A nanobody against bacterial TsaE

A glutamate on a helix of the bacterial tRNA threonylcarbamoyladenosine biosynthesis protein TsaE marked the binding site, a negative charge set among leucine, isoleucine and valine side chains and flanked by lysine-bearing loops. All structures and binding effects reported here came from prediction, not from experiment.

Target: MSTKKKLNLPQEFLTSSPEETYLLAKKFVRHFLAKREASAKKRGATLICLEGELGSGKTVFVQGLADGLGVKERILSPTFVIFKKFKLAGLKGTKKEKKGLVKWENFYHFDCYRINEPAELLALGFENIIVFPGNIVCLEWPQKIKKILSGEVFWLKFEIVGKNKRKIFFSKKFF

Starting nanobody: DVQLQASGGGSVQAGGSLRLSCVASQNVFDGLLVGWYRQVPGSQRERVALILGGVIFYAGSVEGRFTISRDNAKNSIYLQMNNLKPEDSAVYYCRAYKGGDYWGQGTQVTVSS

In silico complex, binder last:
Amino acid sequence: MSTKKKLNLPQEFLTSSPEETYLLAKKFVRHFLAKREASAKKRGATLICLEGELGSGKTVFVQGLADGLGVKERILSPTFVIFKKFKLAGLKGTKKEKKGLVKWENFYHFDCYRINEPAELLALGFENIIVFPGNIVCLEWPQKIKKILSGEVFWLKFEIVGKNKRKIFFSKKFF
Amino acid sequence: DVQLQASGGGSVQAGGSLRLSCVASQNVFDGLLVGWYRQVPGSQRERVALILGGVIFYAGSVEGRFTISRDNAKNSIYLQMNNLKPEDSAVYYCRAYKGGDYWGQGTQVTVSS
Repeated sequence: MSTKKKLNLPQEFLTSSPEETYLLAKKFVRHFLAKREASAKKRGATLICLEGELGSGKTVFVQGLADGLGVKERILSPTFVIFKKFKLAGLKGTKKEKKGLVKWENFYHFDCYRINEPAELLALGFENIIVFPGNIVCLEWPQKIKKILSGEVFWLKFEIVGKNKRKIFFSKKFF
Repeated sequence: DVQLQASGGGSVQAGGSLRLSCVASQNVFDGLLVGWYRQVPGSQRERVALILGGVIFYAGSVEGRFTISRDNAKNSIYLQMNNLKPEDSAVYYCRAYKGGDYWGQGTQVTVSS
């Protein structure tokens, strides 16, 4: 008799308010990040790509991610400065349950809306950000930079399906 | 346990050329990131040339003079360095990221005026 099953990807979620989208992001942290083991196969940052049109709930989701990670600063999309970095002291509401879990050190929030060429991120040192396993990197408008993504990436697609209703499709992609 | 072996450094007069090579013990140069970096004693290592997902980047100080290339059949990358200047003198390191972040041991380039 098997015990508890984890959430399986891909999976679709419907939310009926910004608060539900925010809380879904906190669930994402608890399910996929808080229990993430340091693996010999995983040597780079954890990338969370948010695809969707303006107003589809991406930034609200980032706010929930940041809250779940214990970030106290206000989260706004960094459209003009491209990214912001937040230091992590520990996951909010969670503790390491066993030895060998990833120690998260930094949360990066990128907004690639204004990026015309992926090489623009290289000028910001992106290649060093994505190789460090202590980094969680959340990217809005990731389709702008697909050519410089590599390995396993969480890919979340946001769709507006009603006035306050959003459909959020969670998947993993391998580049 | 991937090893990168850099070679091709040496001494050359200003205006001269050198071609650096980096060979890998496993096929890692078809991954996301391959590049060349350089460092002078007492300074931070700086990016010289990088291929990231097919996008090529050069430091402004070497653009037009240096060319990065790769030959995946030989598990190798190269840096063609033309019109060398004394400020190009440094230890040059190759790098690859494919499931892991790998660095070569370095090869010394010395450019005399």

Residues were numbered sequentially along each chain, without an antibody scheme. Initially, that glutamate, Glu127, formed a salt bridge with the binder's framework Arg47. The binder's CDR2 covered target Leu122, CDR1 reached Ile148 and Ser150, and CDR3 met Gly44, Asn128 and Val131. Each step altered the parent sequence, the best design so far.

Step 1. Upon Tyr97Met/Asp101Gly, the complex was predicted to form less readily. Both CDR3 residues had rested on target Val131, and the tyrosine also on Gly44. The variant could not be placed reliably, perhaps because a flexible methionine and a glycine offered Val131 too little defined surface.

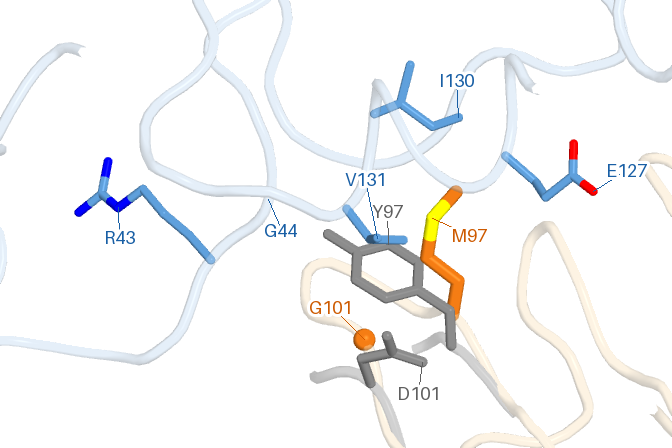
Tyr97Met/Asp101Gly near target Gly44 and Val131, with old side chains gray, new ones orange and target residues blue. These views use one predicted model apiece and draw its polar contacts as dashes; the discussion ignores those that don't recur across predictions.

Step 2. Following Val55Tyr/Gly99Glu, the binder was expected to bind more strongly. In CDR2, Val55 had only grazed target Ile148, whereas tyrosine lay against Pro118, Ala119, Leu122, Lys147 and Ile148 and hydrogen-bonded to the Ala119 backbone. In CDR3, Glu99 met target Lys42 in a basic loop that glycine had scarcely reached. Binder Tyr37 also gained a hydrogen bond to Glu127. The ring's broad coverage suggested the larger contribution, though neither substitution was tried alone. Both entered the parent sequence.

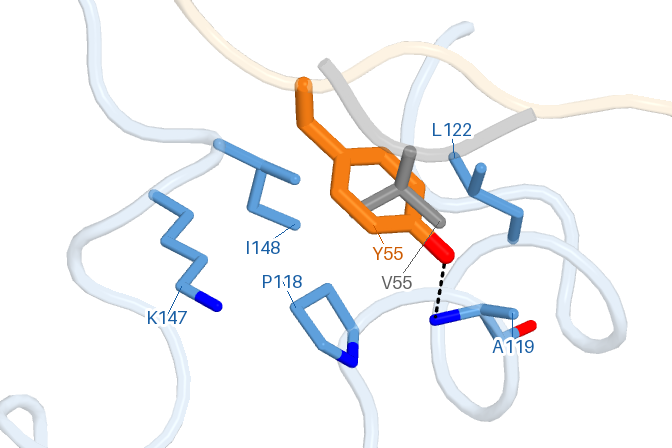
Val55Tyr with target Pro118, Ala119, Leu122, Lys147 and Ile148.

Step 3. Due to Arg95Leu/Asp101Asn, the modelled interaction was severely undermined. Arg95 in CDR3 had hydrogen-bonded to target Asn128, which a leucine side chain cannot do, while Asp101 had only brushed Val131. No dependable arrangement emerged, and the missing arginine seemed the likelier cause.

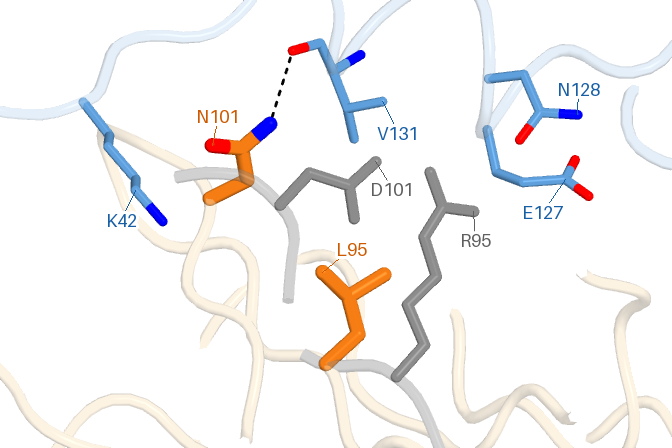
Arg95Leu/Asp101Asn near target Glu127, Asn128 and Val131.

Step 4. In silico, Leu50Val/Arg95Glu sharply lowered affinity for the target. Leu50 in CDR2 had touched target Leu122 and Glu127, and Arg95 had bonded to Asn128. The variant found no convincing position. Valine's shorter reach and a new negative charge near Glu127 could each have contributed.

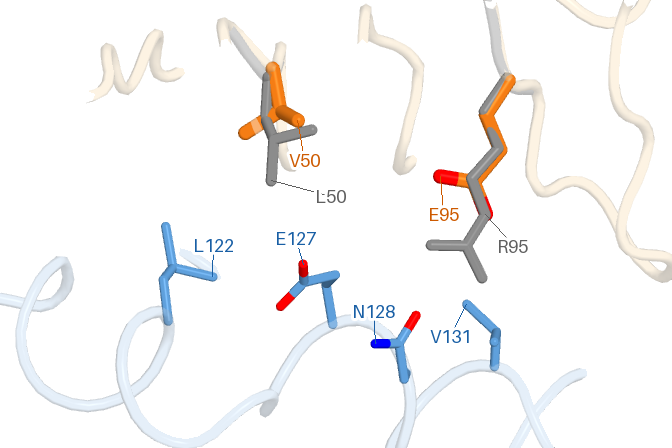
Leu50Val/Arg95Glu laid onto the earlier pose, with target Leu122, Glu127 and Asn128.

Step 5. Binding after Leu32Tyr was predicted to improve. The CDR1 leucine had contacted target Ile130, Val131 and Ser150. Tyrosine kept Ile130 and Ser150, exchanged Val131 for Ile148 and hydrogen-bonded to the Ile148 backbone. A ring with a polar tip apparently suited this junction of nonpolar side chains and accessible backbone, even though binder Tyr97 lost some contacts. Tyr32 was carried forward.

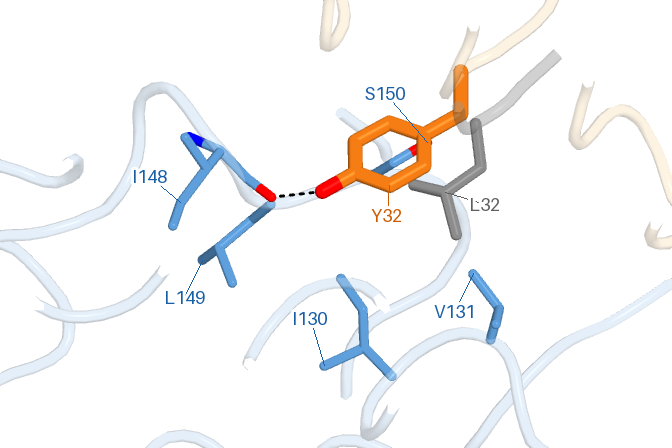
Leu32Tyr with target Ile130, Val131, Ile148 and Ser150.

Step 6. Here Tyr32Ser/Leu52Val was examined, and computed binding was greatly diminished. The model gave no trustworthy complex. Serine kept a hydroxyl but was probably too short to replace the ring on target Ile130 or its bond to Ile148. Valine likewise shortened the CDR2 side chain that had rested on Leu122.

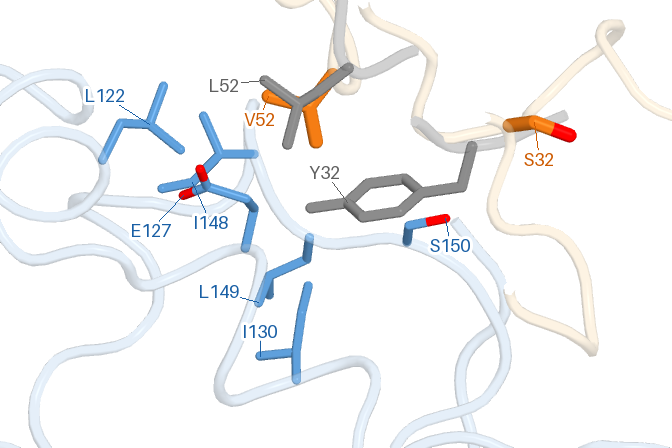
Tyr32Ser/Leu52Val near target Leu122, Ile130, Ile148 and Ser150.

Step 7. Upon Leu52Ile/Tyr55Arg, the modelled complex formed far less readily. Ile52 kept target Leu122 and added Ile148. Arg55, however, retained only Lys147 among the tyrosine's partners and lost the bond to Ala119. Uncovering the nonpolar patch while bringing two positive charges together plausibly outweighed any benefit from isoleucine.

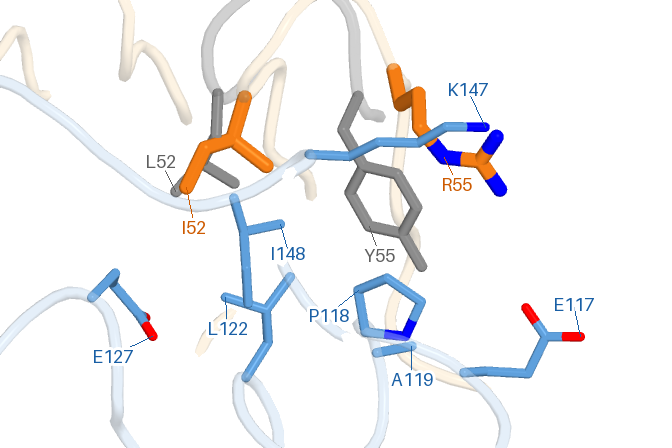
Leu52Ile/Tyr55Arg with target Ala119, Leu122, Lys147 and Ile148.

Step 8. Following Tyr32Pro/Leu33Gln, the binder was predicted to bind much more weakly. Pro32 touched only target Ser150, giving up Ile130, Ile148 and the backbone hydrogen bond, while Gln33 lay against Glu127 as leucine had. Binder Tyr55 also lost its bond to Ala119, so the disturbance seemed to spread from CDR1 into CDR2.

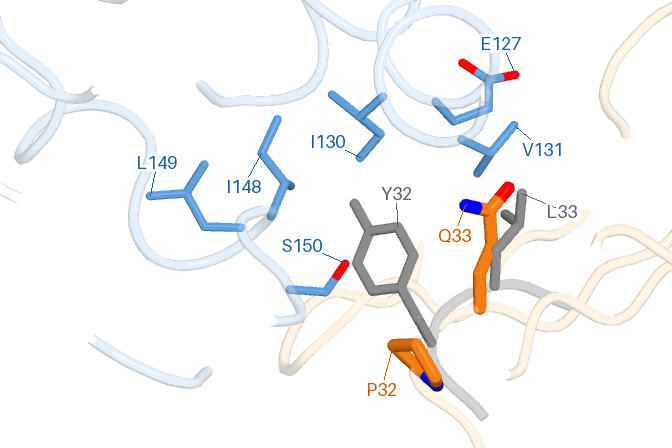
Tyr32Pro/Leu33Gln with target Glu127, Ile130, Ile148 and Ser150.

Step 9. Due to Leu52Phe/Arg95Leu, the computed interaction was badly undermined, and the variant's placement was uncertain. Phenylalanine may have crowded the space where leucine met target Leu122. However, the donor to Asn128 was removed again, so the effect of the ring could not be separated.

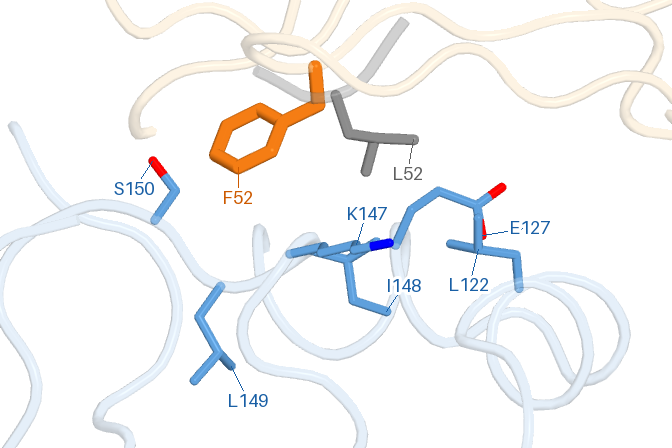
Leu52Phe laid onto the earlier pose, near target Leu122 and Ile148.

Step 10. In silico, Phe57Val/Tyr97Phe lowered affinity. In CDR2, the smaller Val57 kept target Leu122 but lost Ala119. Phe97 still lay on Val131 and touched Gly44, but no longer hydrogen-bonded to the Gly44 backbone. The bonds from binder Tyr37 to Glu127 and Tyr55 to Ala119 also disappeared, suggesting a generally looser fit.

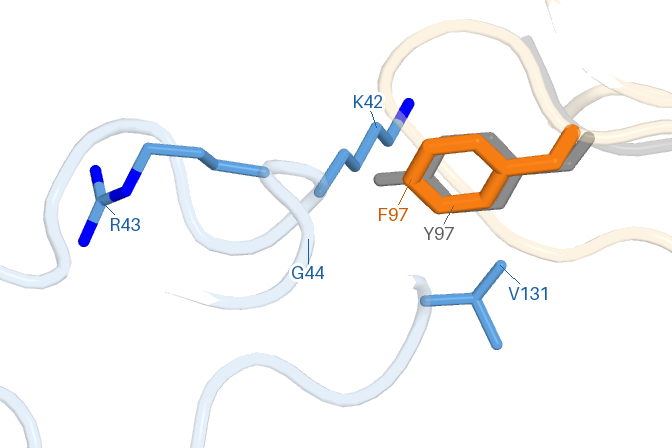
Tyr97Phe with target Arg43, Gly44 and Val131.

Step 11. Predicted binding after Tyr32Met/Tyr97Arg was greatly reduced, with no credible binding geometry. Two rings were removed, which had covered target Ile130 and Val131 and bonded to the backbones of Ile148 and Gly44. Methionine had no hydroxyl to offer, and arginine may have been repelled by target Lys42 and Arg43.

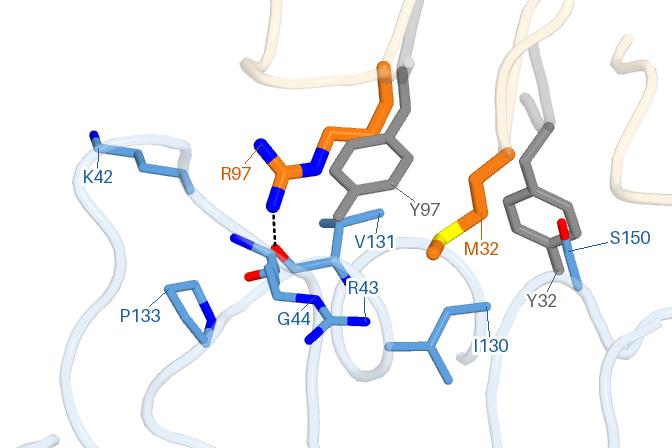
Tyr32Met/Tyr97Arg near target Arg43, Gly44, Ile130 and Val131.

Step 12. Here Leu33Asp/Glu99Asp was examined, and modelled binding was strongly diminished. Leu33 had leaned on target Glu127, where aspartate would probably be repelled. The binder adopted a different pose, with Asp33 salt-bridged to target Lys26 but close to the like-charged Asp67. Position 99, previously at the fringe of the basic loop, made no lasting contact.

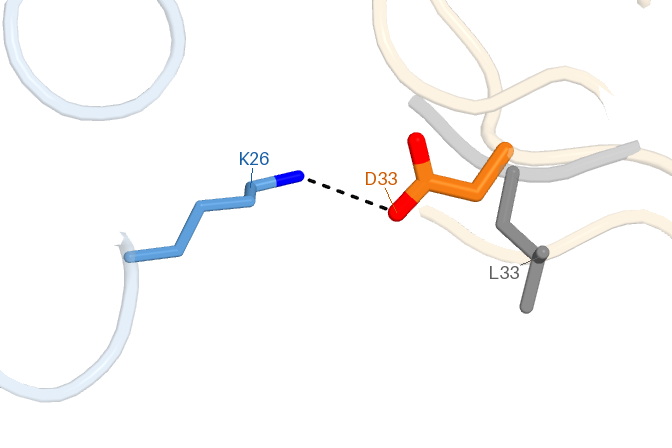
Leu33Asp with target Lys26, the old binder laid onto the new pose.

Step 13. Upon Leu52Ile/Gly53Arg, the complex was predicted to form more readily. Ile52 again added target Ile148 to its Leu122 contact. Gly53 in CDR2 had made no stable contact, but arginine hydrogen-bonded to the backbones of target Lys146, Lys147 and Leu149 and lay against Phe175. Its guanidinium group presumably found carbonyl oxygens there, which would explain how a positive charge suited a lysine-bearing loop. Binder Tyr97 lost its bond to Gly44. Both substitutions joined the parent sequence, their separate shares unresolved.

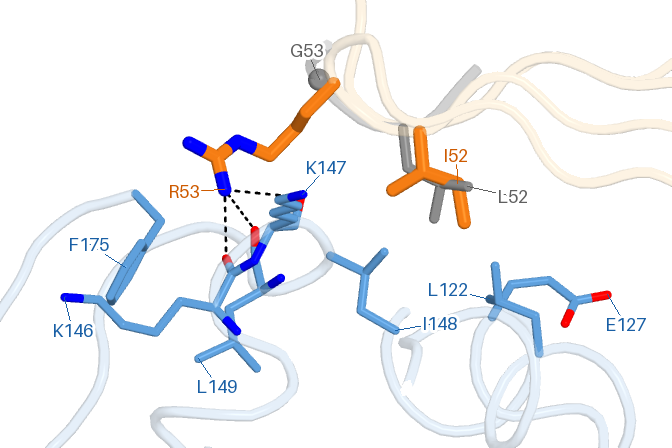
Leu52Ile/Gly53Arg with target Leu122, Lys146, Lys147, Ile148, Leu149 and Phe175.

Step 14. Following Leu50Asn/Arg95Asn, the binder was expected to bind far more weakly. It shifted to another pose, where Asn50 hydrogen-bonded to target Glu19 and Asn95 had no consistent partner. The original contacts with Glu127 and Asn128 were gone. Asparagine could donate hydrogen bonds, but perhaps lacked the reach or charge needed at position 95.

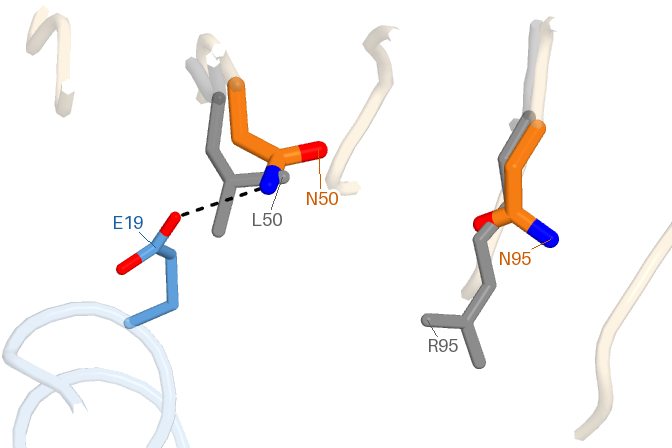
Leu50Asn/Arg95Asn with target Glu19, the old binder laid onto the new pose.

Step 15. Due to Arg53Tyr/Gly100Glu, the predicted interaction was heavily undermined. Tyr53 touched target Ser150 and Phe175 but made none of arginine's backbone hydrogen bonds, suggesting that bulk alone was insufficient. Glu100 in CDR3, replacing a glycine with no regular partner, merely skimmed target Lys41.

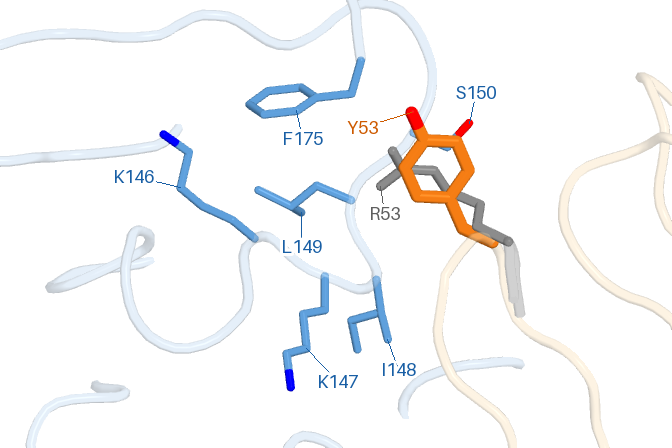
Arg53Tyr with target Lys146, Lys147, Leu149, Ser150 and Phe175.

The best design was the one from step 13, carrying Leu32Tyr/Leu52Ile/Gly53Arg/Val55Tyr/Gly99Glu. It was predicted to bind far better than the starting nanobody, with a confidently modelled interface.

Final nanobody: DVQLQASGGGSVQAGGSLRLSCVASQNVFDGYLVGWYRQVPGSQRERVALIIRGYIFYAGSVEGRFTISRDNAKNSIYLQMNNLKPEDSAVYYCRAYKEGDYWGQGTQVTVSS

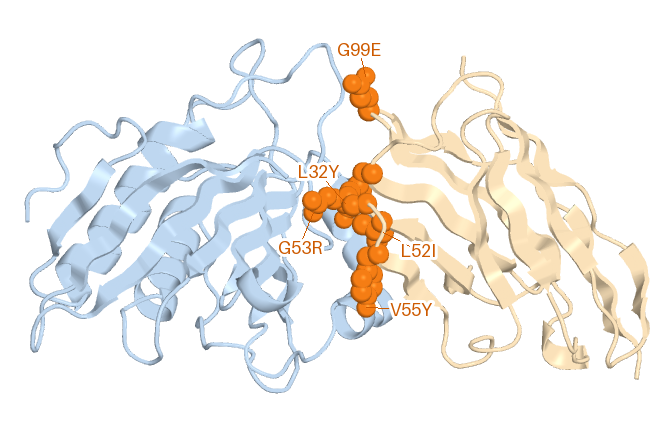
The final complex, with the target pale blue, the binder pale orange and side chains that differ from the start as orange spheres.

For this target, the predictions favored broad nonpolar coverage secured by hydrogen bonds to backbone. Tyrosines at binder positions 32 and 55 supplied both, bonding to target Ile148 and Ala119. Ile52 and Phe57 covered target Leu122, Tyr97 covered Val131, and Arg53 engaged the loop from Lys146 to Leu149. Around target Glu127, the preferred arrangement kept binder Arg47 and Tyr37 as polar partners, leucines at 33 and 50, and Arg95 bonded to neighboring Asn128.

The predictions disfavored smaller side chains on the nonpolar patch, acidic residues near Glu127, a positive charge at position 55 beside target Lys147, and replacement of either Arg53 or Arg95. These cautions all came from paired substitutions, so each individual assignment remained an inference.